Nanobody designs against a bacterial carrier domain-containing protein

Target, a carrier domain-containing protein from bacteria: MSTRDTLRTFIVDTFFVDDFADDDSFLRKGLIDSTGMMELVAFIETEFHIKLDDKELVPENLDSLSRVVAFVDRKQSLAKAS

Starting nanobody, numbered sequentially along the chain: DVQLVESGGGLVQPGGSLRLSCVASGFTVSSYFMGWVRQAPGKGLEWVSDIYASGDIDYADSVKGRFAISRDNAKNTLYLQMNRLKPEDTAVYYCARHSLFYSDGGPGGIEIAGQGTQVTVSS

Here is the predicted structure of the unmutated complex.
Amino acid sequence: MSTRDTLRTFIVDTFFVDDFADDDSFLRKGLIDSTGMMELVAFIETEFHIKLDDKELVPENLDSLSRVVAFVDRKQSLAKAS
Amino acid sequence: DVQLVESGGGLVQPGGSLRLSCVASGFTVSSYFMGWVRQAPGKGLEWVSDIYASGDIDYADSVKGRFAISRDNAKNTLYLQMNRLKPEDTAVYYCARHSLFYSDGGPGGIEIAGQGTQVTVSS
């Protein structure tokens, strides 16, 4: 499964949401609450084998499916280049 | 300590313009996910526009092309330029700081909001 499909499946299954666009804001639409955001971060670290620093836990990286996908892809690309 | 103060509201005729200001104290505006929300009489809060710390901007469809959010980091101030105003834009406008990890105390992840500034569009 792609990064996008893996993340979307987790979000759908965990937060019981199924009708959102890739660029819908999680905050603005109320799709994921603060506890849910912590669960998403833990899932990303475990599933994609990456470590997220506190400074990376910002809406720019996490506030929509498309942002999370781009963020994970960038983190994985940096891991390959090192 | 931490405070947001909106100003610039008023009474304007349809088609007019206003610029709202939001002065922040106790924190740096450019470091946070900031935005404008509004509440029409008897209605819930409606998102107007957001600016991410990175500078990425988003608008509600109802205001896209008419409103422009900006910030002046030297003055620690957020702005909303409102053009071609319609009666439907009548509302109290609030400046807000949003947080992913503080959604339990306010609507839509609003961590801090000001007291609001009234905008009335009426002929």

All structures and effects here were computed from models of the binding interface, not measured.

Design 1. The starting binder received Asp58Asn and Ser103Asp. Asp58 had formed a salt bridge with target Arg28, and Ser103 had grazed target Ser34. The pair was predicted to be neutral and was not kept. Asn58 still lay against Arg28, without the salt bridge. Asp103 hydrogen-bonded to Ser34 but sat near the like charge of target Asp33, so attraction and repulsion may have cancelled.

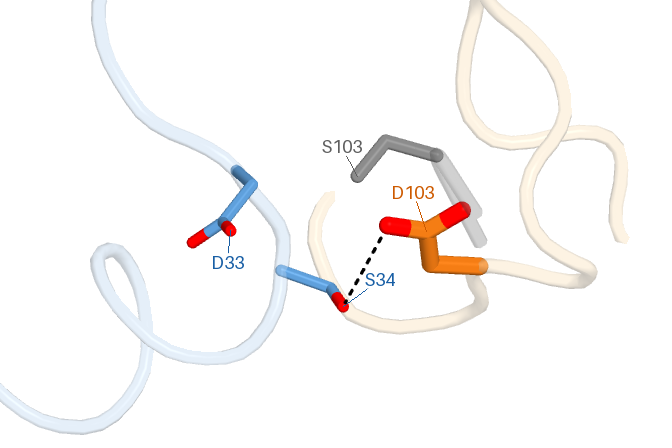
Ser103Asp beside target Asp33 and Ser34, with the old side chain gray, the new one orange and target residues blue. In every panel, a dashed line is a polar contact in that particular model; only those that persist from model to model count as bonds in the text.

Design 2. Phe33Glu and Ala53Pro were made together. Binder Phe33 had rested on target Leu27 and Pro59, and Ala53 had made a backbone hydrogen bond to target Glu60. The result was a predicted loss. The binder could not be placed reliably. A charge on a nonpolar patch, or proline's rigid backbone and missing amide hydrogen, could have been responsible.

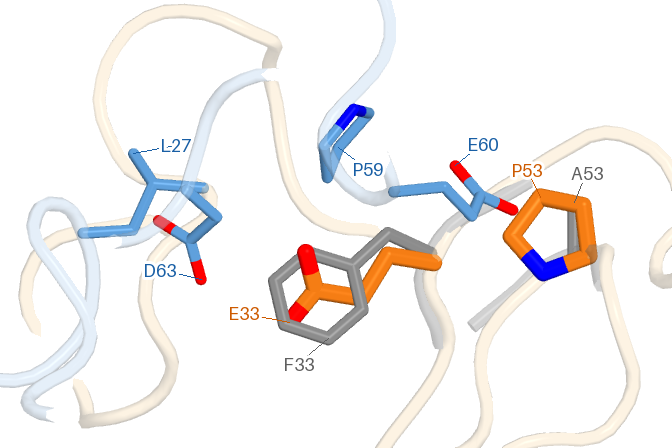
Phe33Glu and Ala53Pro laid onto the earlier pose, near target Leu27, Pro59 and Glu60.

Design 3. Asp58Ala removed the binder carboxylate that had paired with target Arg28. Neither gain nor loss was predicted, and the starting sequence remained the current lead. Ala58 only brushed Arg28. As in design 1, this salt bridge appeared dispensable, perhaps because binder Asp50 also paired with that arginine.

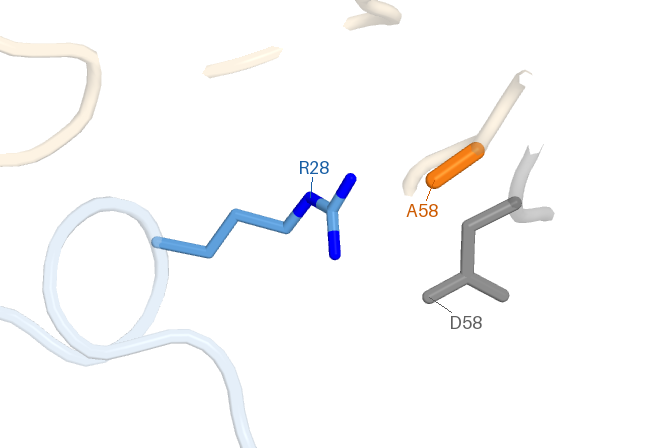
Asp58Ala beside target Arg28.

Design 4. The binder changes were Ser54Asn and Leu100Phe. Ser54 had made a backbone hydrogen bond to target Glu60, and Leu100 had nestled among target Leu27, Met37, Val58, Pro59 and Leu62. The design was predicted to be neutral and was set aside. Phe100 met the same residues, suggesting that the patch could accept a larger hydrophobic group. Asn54 still touched Glu60, but the backbone hydrogen bonds from binder positions 53 and 54 disappeared, so opposing effects remained possible.

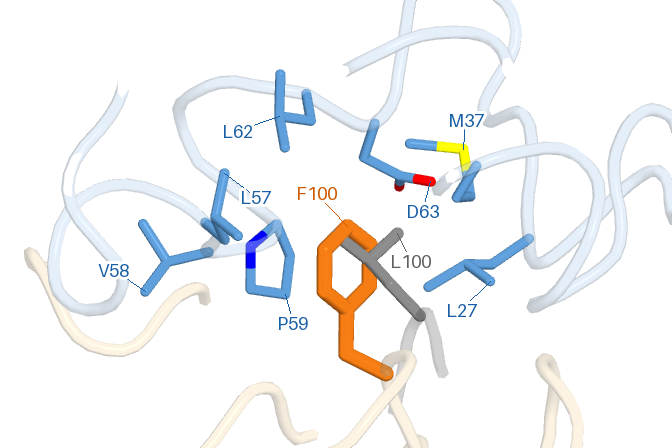
Leu100Phe among target Leu27, Met37, Val58, Pro59 and Leu62.

Design 5. Asp58Leu put a hydrophobic side chain in place of the binder aspartate bridged to target Arg28. This brought a predicted gain and became the current lead. Leu58 lightly touched target Ser25, Arg28 and Asp63, while binder Leu100 traded target Val58 for Asp63. Such light contacts explained little, although leucine may have covered surface that the smaller aspartate, asparagine and alanine could not.

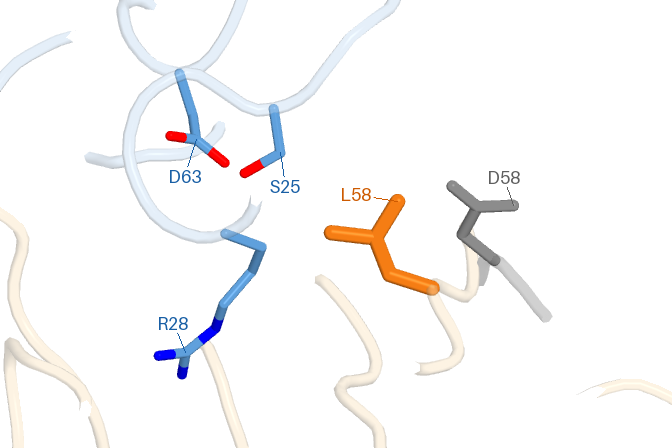
Asp58Leu near target Ser25, Arg28 and Asp63.

Design 6. Asp50Lys reversed the charge of a binder residue that had formed a salt bridge with target Arg28. A large predicted loss followed. No dependable binding arrangement emerged, probably because lysine turned attraction to the arginine into repulsion.

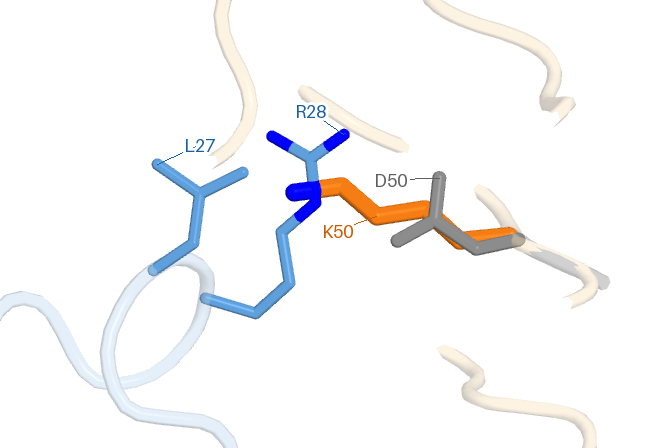
Asp50Lys laid onto the earlier pose, beside target Leu27 and Arg28.

Design 7. His98Tyr replaced a binder histidine that had hydrogen-bonded to target Arg28. The change was predicted to be neutral and was not carried forward. Tyr98 leaned against Arg28, and binder Asp50 gained packing there too. The added contact may have offset the lost hydrogen bond.

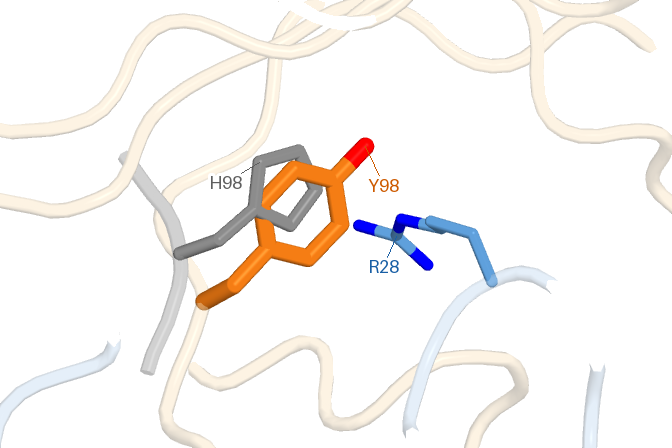
His98Tyr beside target Arg28.

Design 8. Asp50Gly was combined with Ala53Lys. Binder Asp50 had paired with target Arg28, and the Ala53 backbone had bonded to target Glu60. Together they were predicted to be strongly deleterious. The binder's placement was uncertain. Losing the Asp50 salt bridge was a plausible cause, consistent with design 6, but the lysine's share could not be separated.

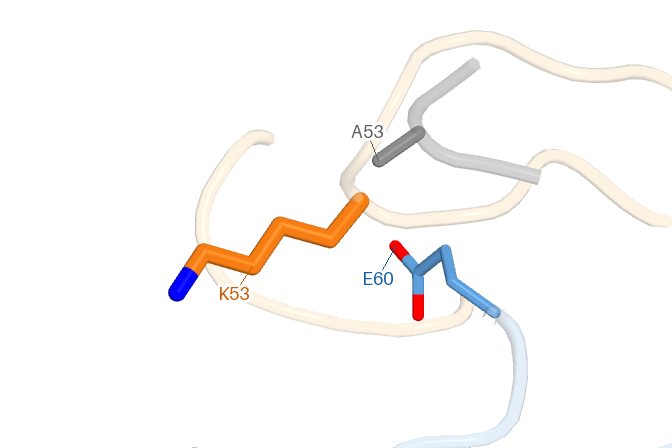
Ala53Lys beside target Glu60.

Design 9. This design carried Tyr52Asn and His98Tyr. Binder Tyr52 had lain against target Pro59, Glu60, Asp63 and Arg67, hydrogen-bonding to Asp63, while His98 had bonded to target Arg28. The predicted loss was large. No trustworthy contacts could be read, but His98Tyr alone had been neutral, which pointed to the missing ring at position 52.

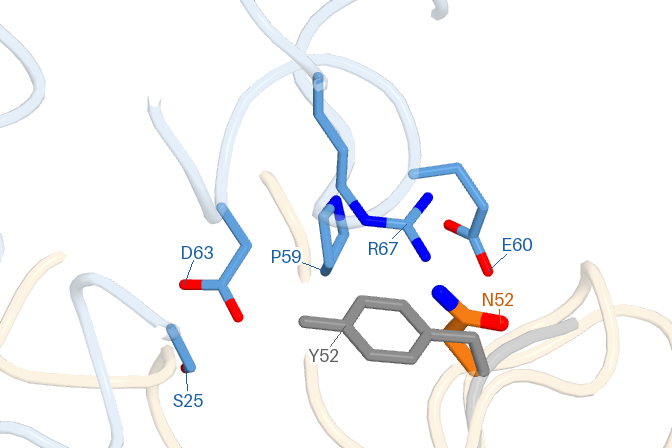
Tyr52Asn laid onto the earlier pose, near target Pro59, Glu60, Asp63 and Arg67.

Design 10. Phe33Glu was made alone, at a binder ring that touched target Pro59 in the current lead. It was predicted to be deleterious. Glu33 still reached Pro59, but binder Tyr52 lost its contact and hydrogen bond with target Asp63. Binder Leu100 left target Leu27 and picked up Leu57 and Val58. The carboxylate probably suited this nonpolar spot poorly and unsettled its neighbors.

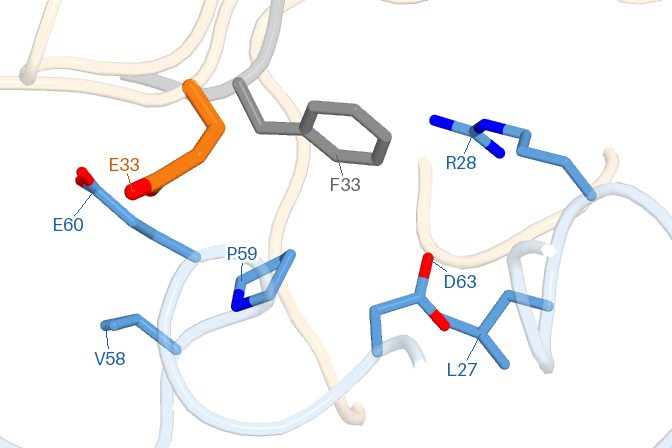
Phe33Glu near target Leu27, Val58, Pro59 and Asp63.

Design 11. Tyr52Asn was the only change, replacing the binder ring that spanned target Pro59, Glu60, Asp63 and Arg67. It produced a large predicted loss, and the complex could not be modelled with confidence. This change was therefore sufficient to account for design 9. Asparagine was likely too short to supply both the ring's broad contact and its hydrogen bond to Asp63.

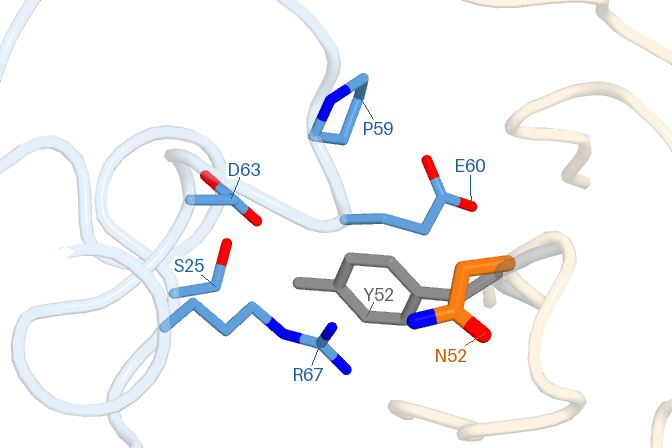
Tyr52Asn laid onto the earlier pose, with target Ser25, Pro59, Glu60, Asp63 and Arg67.

Design 12. Phe33Gln accompanied Ser103Ile. Binder Phe33 had rested on target Pro59, and Ser103 had just reached target Ser34. The combination was predicted to be strongly deleterious, and no reliable complex emerged. Harm from removing the aromatic ring would fit design 10, although a bulky isoleucine beside polar target residues could also have contributed.

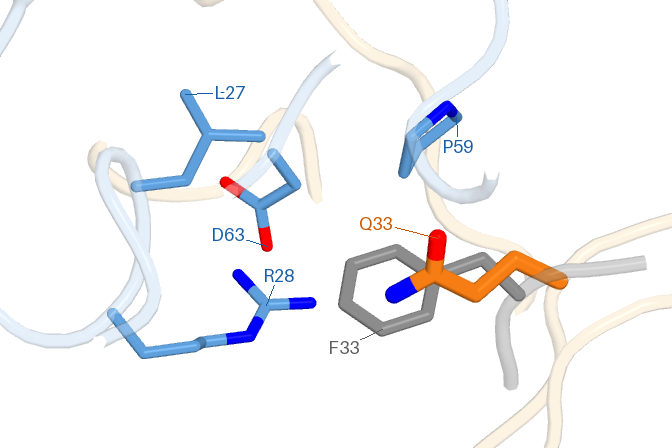
Phe33Gln near target Leu27, Arg28, Pro59 and Asp63.

Design 13. Leu58Val shortened the binder side chain that skimmed target Ser25, Arg28 and Asp63. Against the current lead, this was a predicted loss. Val58 kept no consistent contact with the target, suggesting that leucine's advantage depended on reach and that hydrophobicity alone was not enough.

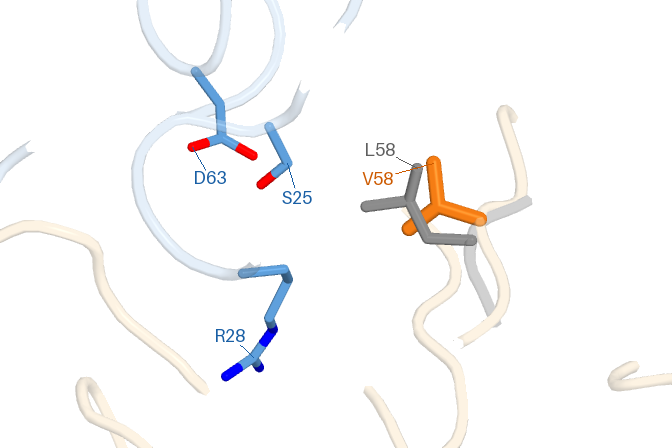
Leu58Val near target Ser25, Arg28 and Asp63.

Design 14. The binder received Phe33Arg and Asp56Trp. Phe33 had contacted target Pro59, and Asp56 had formed a salt bridge with target Arg67. The outcome was a large predicted loss, with the binder's position unresolved. Either the charge at position 33 or the exchange of a salt bridge for a bulky indole might have caused it.

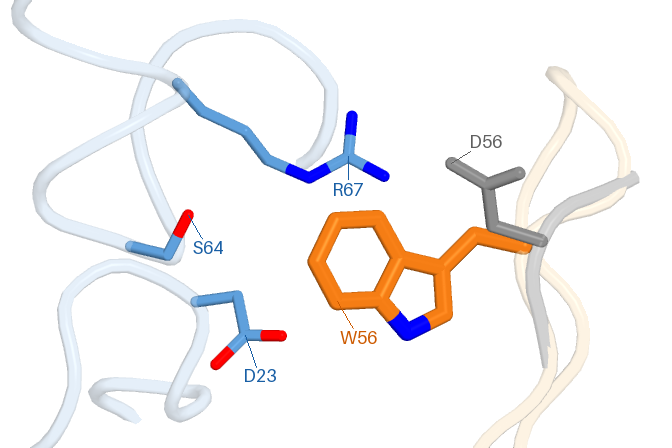
Asp56Trp laid onto the earlier pose, near target Asp23, Ser64 and Arg67.

Design 15. Phe33Tyr was paired with Pro107Val. Binder Phe33 had contacted target Pro59, and the Pro107 backbone had hydrogen-bonded to target Arg28. The design was predicted to be strongly beneficial, and both changes joined Leu58 in the current lead. Tyr33 touched target Leu27 as well as Pro59, and Val107 kept the backbone bond. Binder Tyr52 lost its packing against target Asp63 but retained that hydrogen bond. Wider aromatic contact or a loop freed from proline's constraint may have helped, but neither change was tested alone.

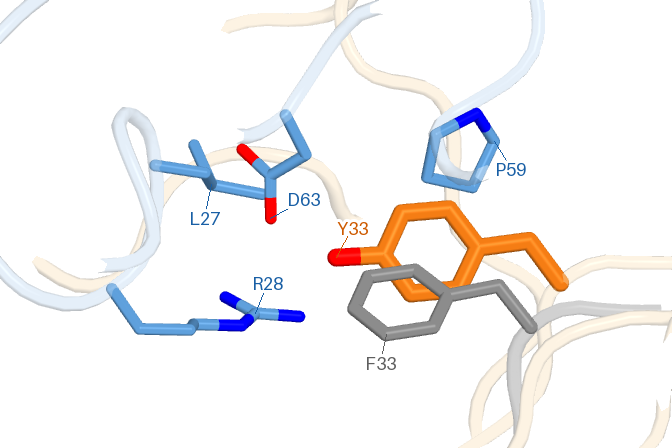
Phe33Tyr near target Leu27, Arg28, Pro59 and Asp63.

Design 16. Ser54Asp and Leu100Ile were introduced together. Binder Ser54 had made a backbone hydrogen bond to target Glu60, and Leu100 had touched target Leu27, Met37, Pro59, Leu62 and Asp63. A predicted loss resulted. Asp54 gained a salt bridge to target Arg67, but lost the backbone bond and put its charge beside Glu60. Ile100 gained target Val58 while losing Leu27 and Asp63, and binder Tyr33 also lost Leu27. Charge repulsion, a poorer fit of the beta-branched isoleucine, or both may have outweighed the new bridge.

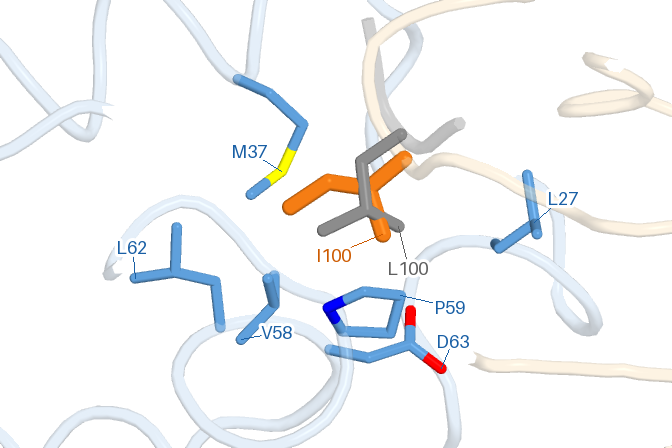
Leu100Ile among target Leu27, Met37, Val58, Pro59, Leu62 and Asp63.

The best overall was design 15, carrying Phe33Tyr, Asp58Leu and Pro107Val. It showed a large predicted gain over the start, with an interface modelled at moderate confidence.

Final sequence: DVQLVESGGGLVQPGGSLRLSCVASGFTVSSYYMGWVRQAPGKGLEWVSDIYASGDILYADSVKGRFAISRDNAKNTLYLQMNRLKPEDTAVYYCARHSLFYSDGGVGGIEIAGQGTQVTVSS

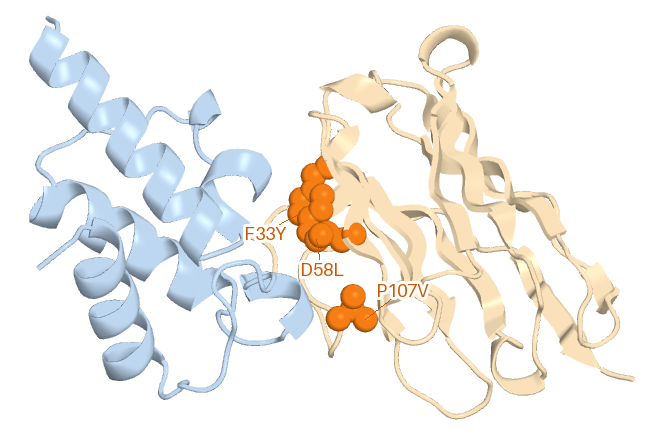
The final complex, with the target pale blue, the binder pale orange and the Phe33Tyr, Asp58Leu and Pro107Val side chains as orange spheres.

The predictions favored aromatic residues at binder positions 33 and 52, around target Pro59, with Tyr52 also hydrogen-bonding to target Asp63. Binder Leu100 and Phe101 covered the hydrophobic surface around target Met37 and Leu62, and phenylalanine was tolerated at 100 alongside Ser54Asn. Target Arg28 was best served by an acid at binder position 50, supported by Trp47, His98 and the backbones of Val107 and Gly108. Position 58 needed no charge and did best with leucine. Binder Asp56 paired with target Arg67, and the backbones of Ala53 and Ser54 held target Glu60, though none of these was changed alone.

The predictions argued against glutamate at binder position 33, lysine at 50, asparagine at 52 and shortening Leu58. Less certainly, since the evidence came from paired changes, they also disfavored other nonaromatic polar residues at 33, glycine at 50, proline or lysine at 53, an acid at 54, tryptophan at 56 and isoleucine at 100 or 103.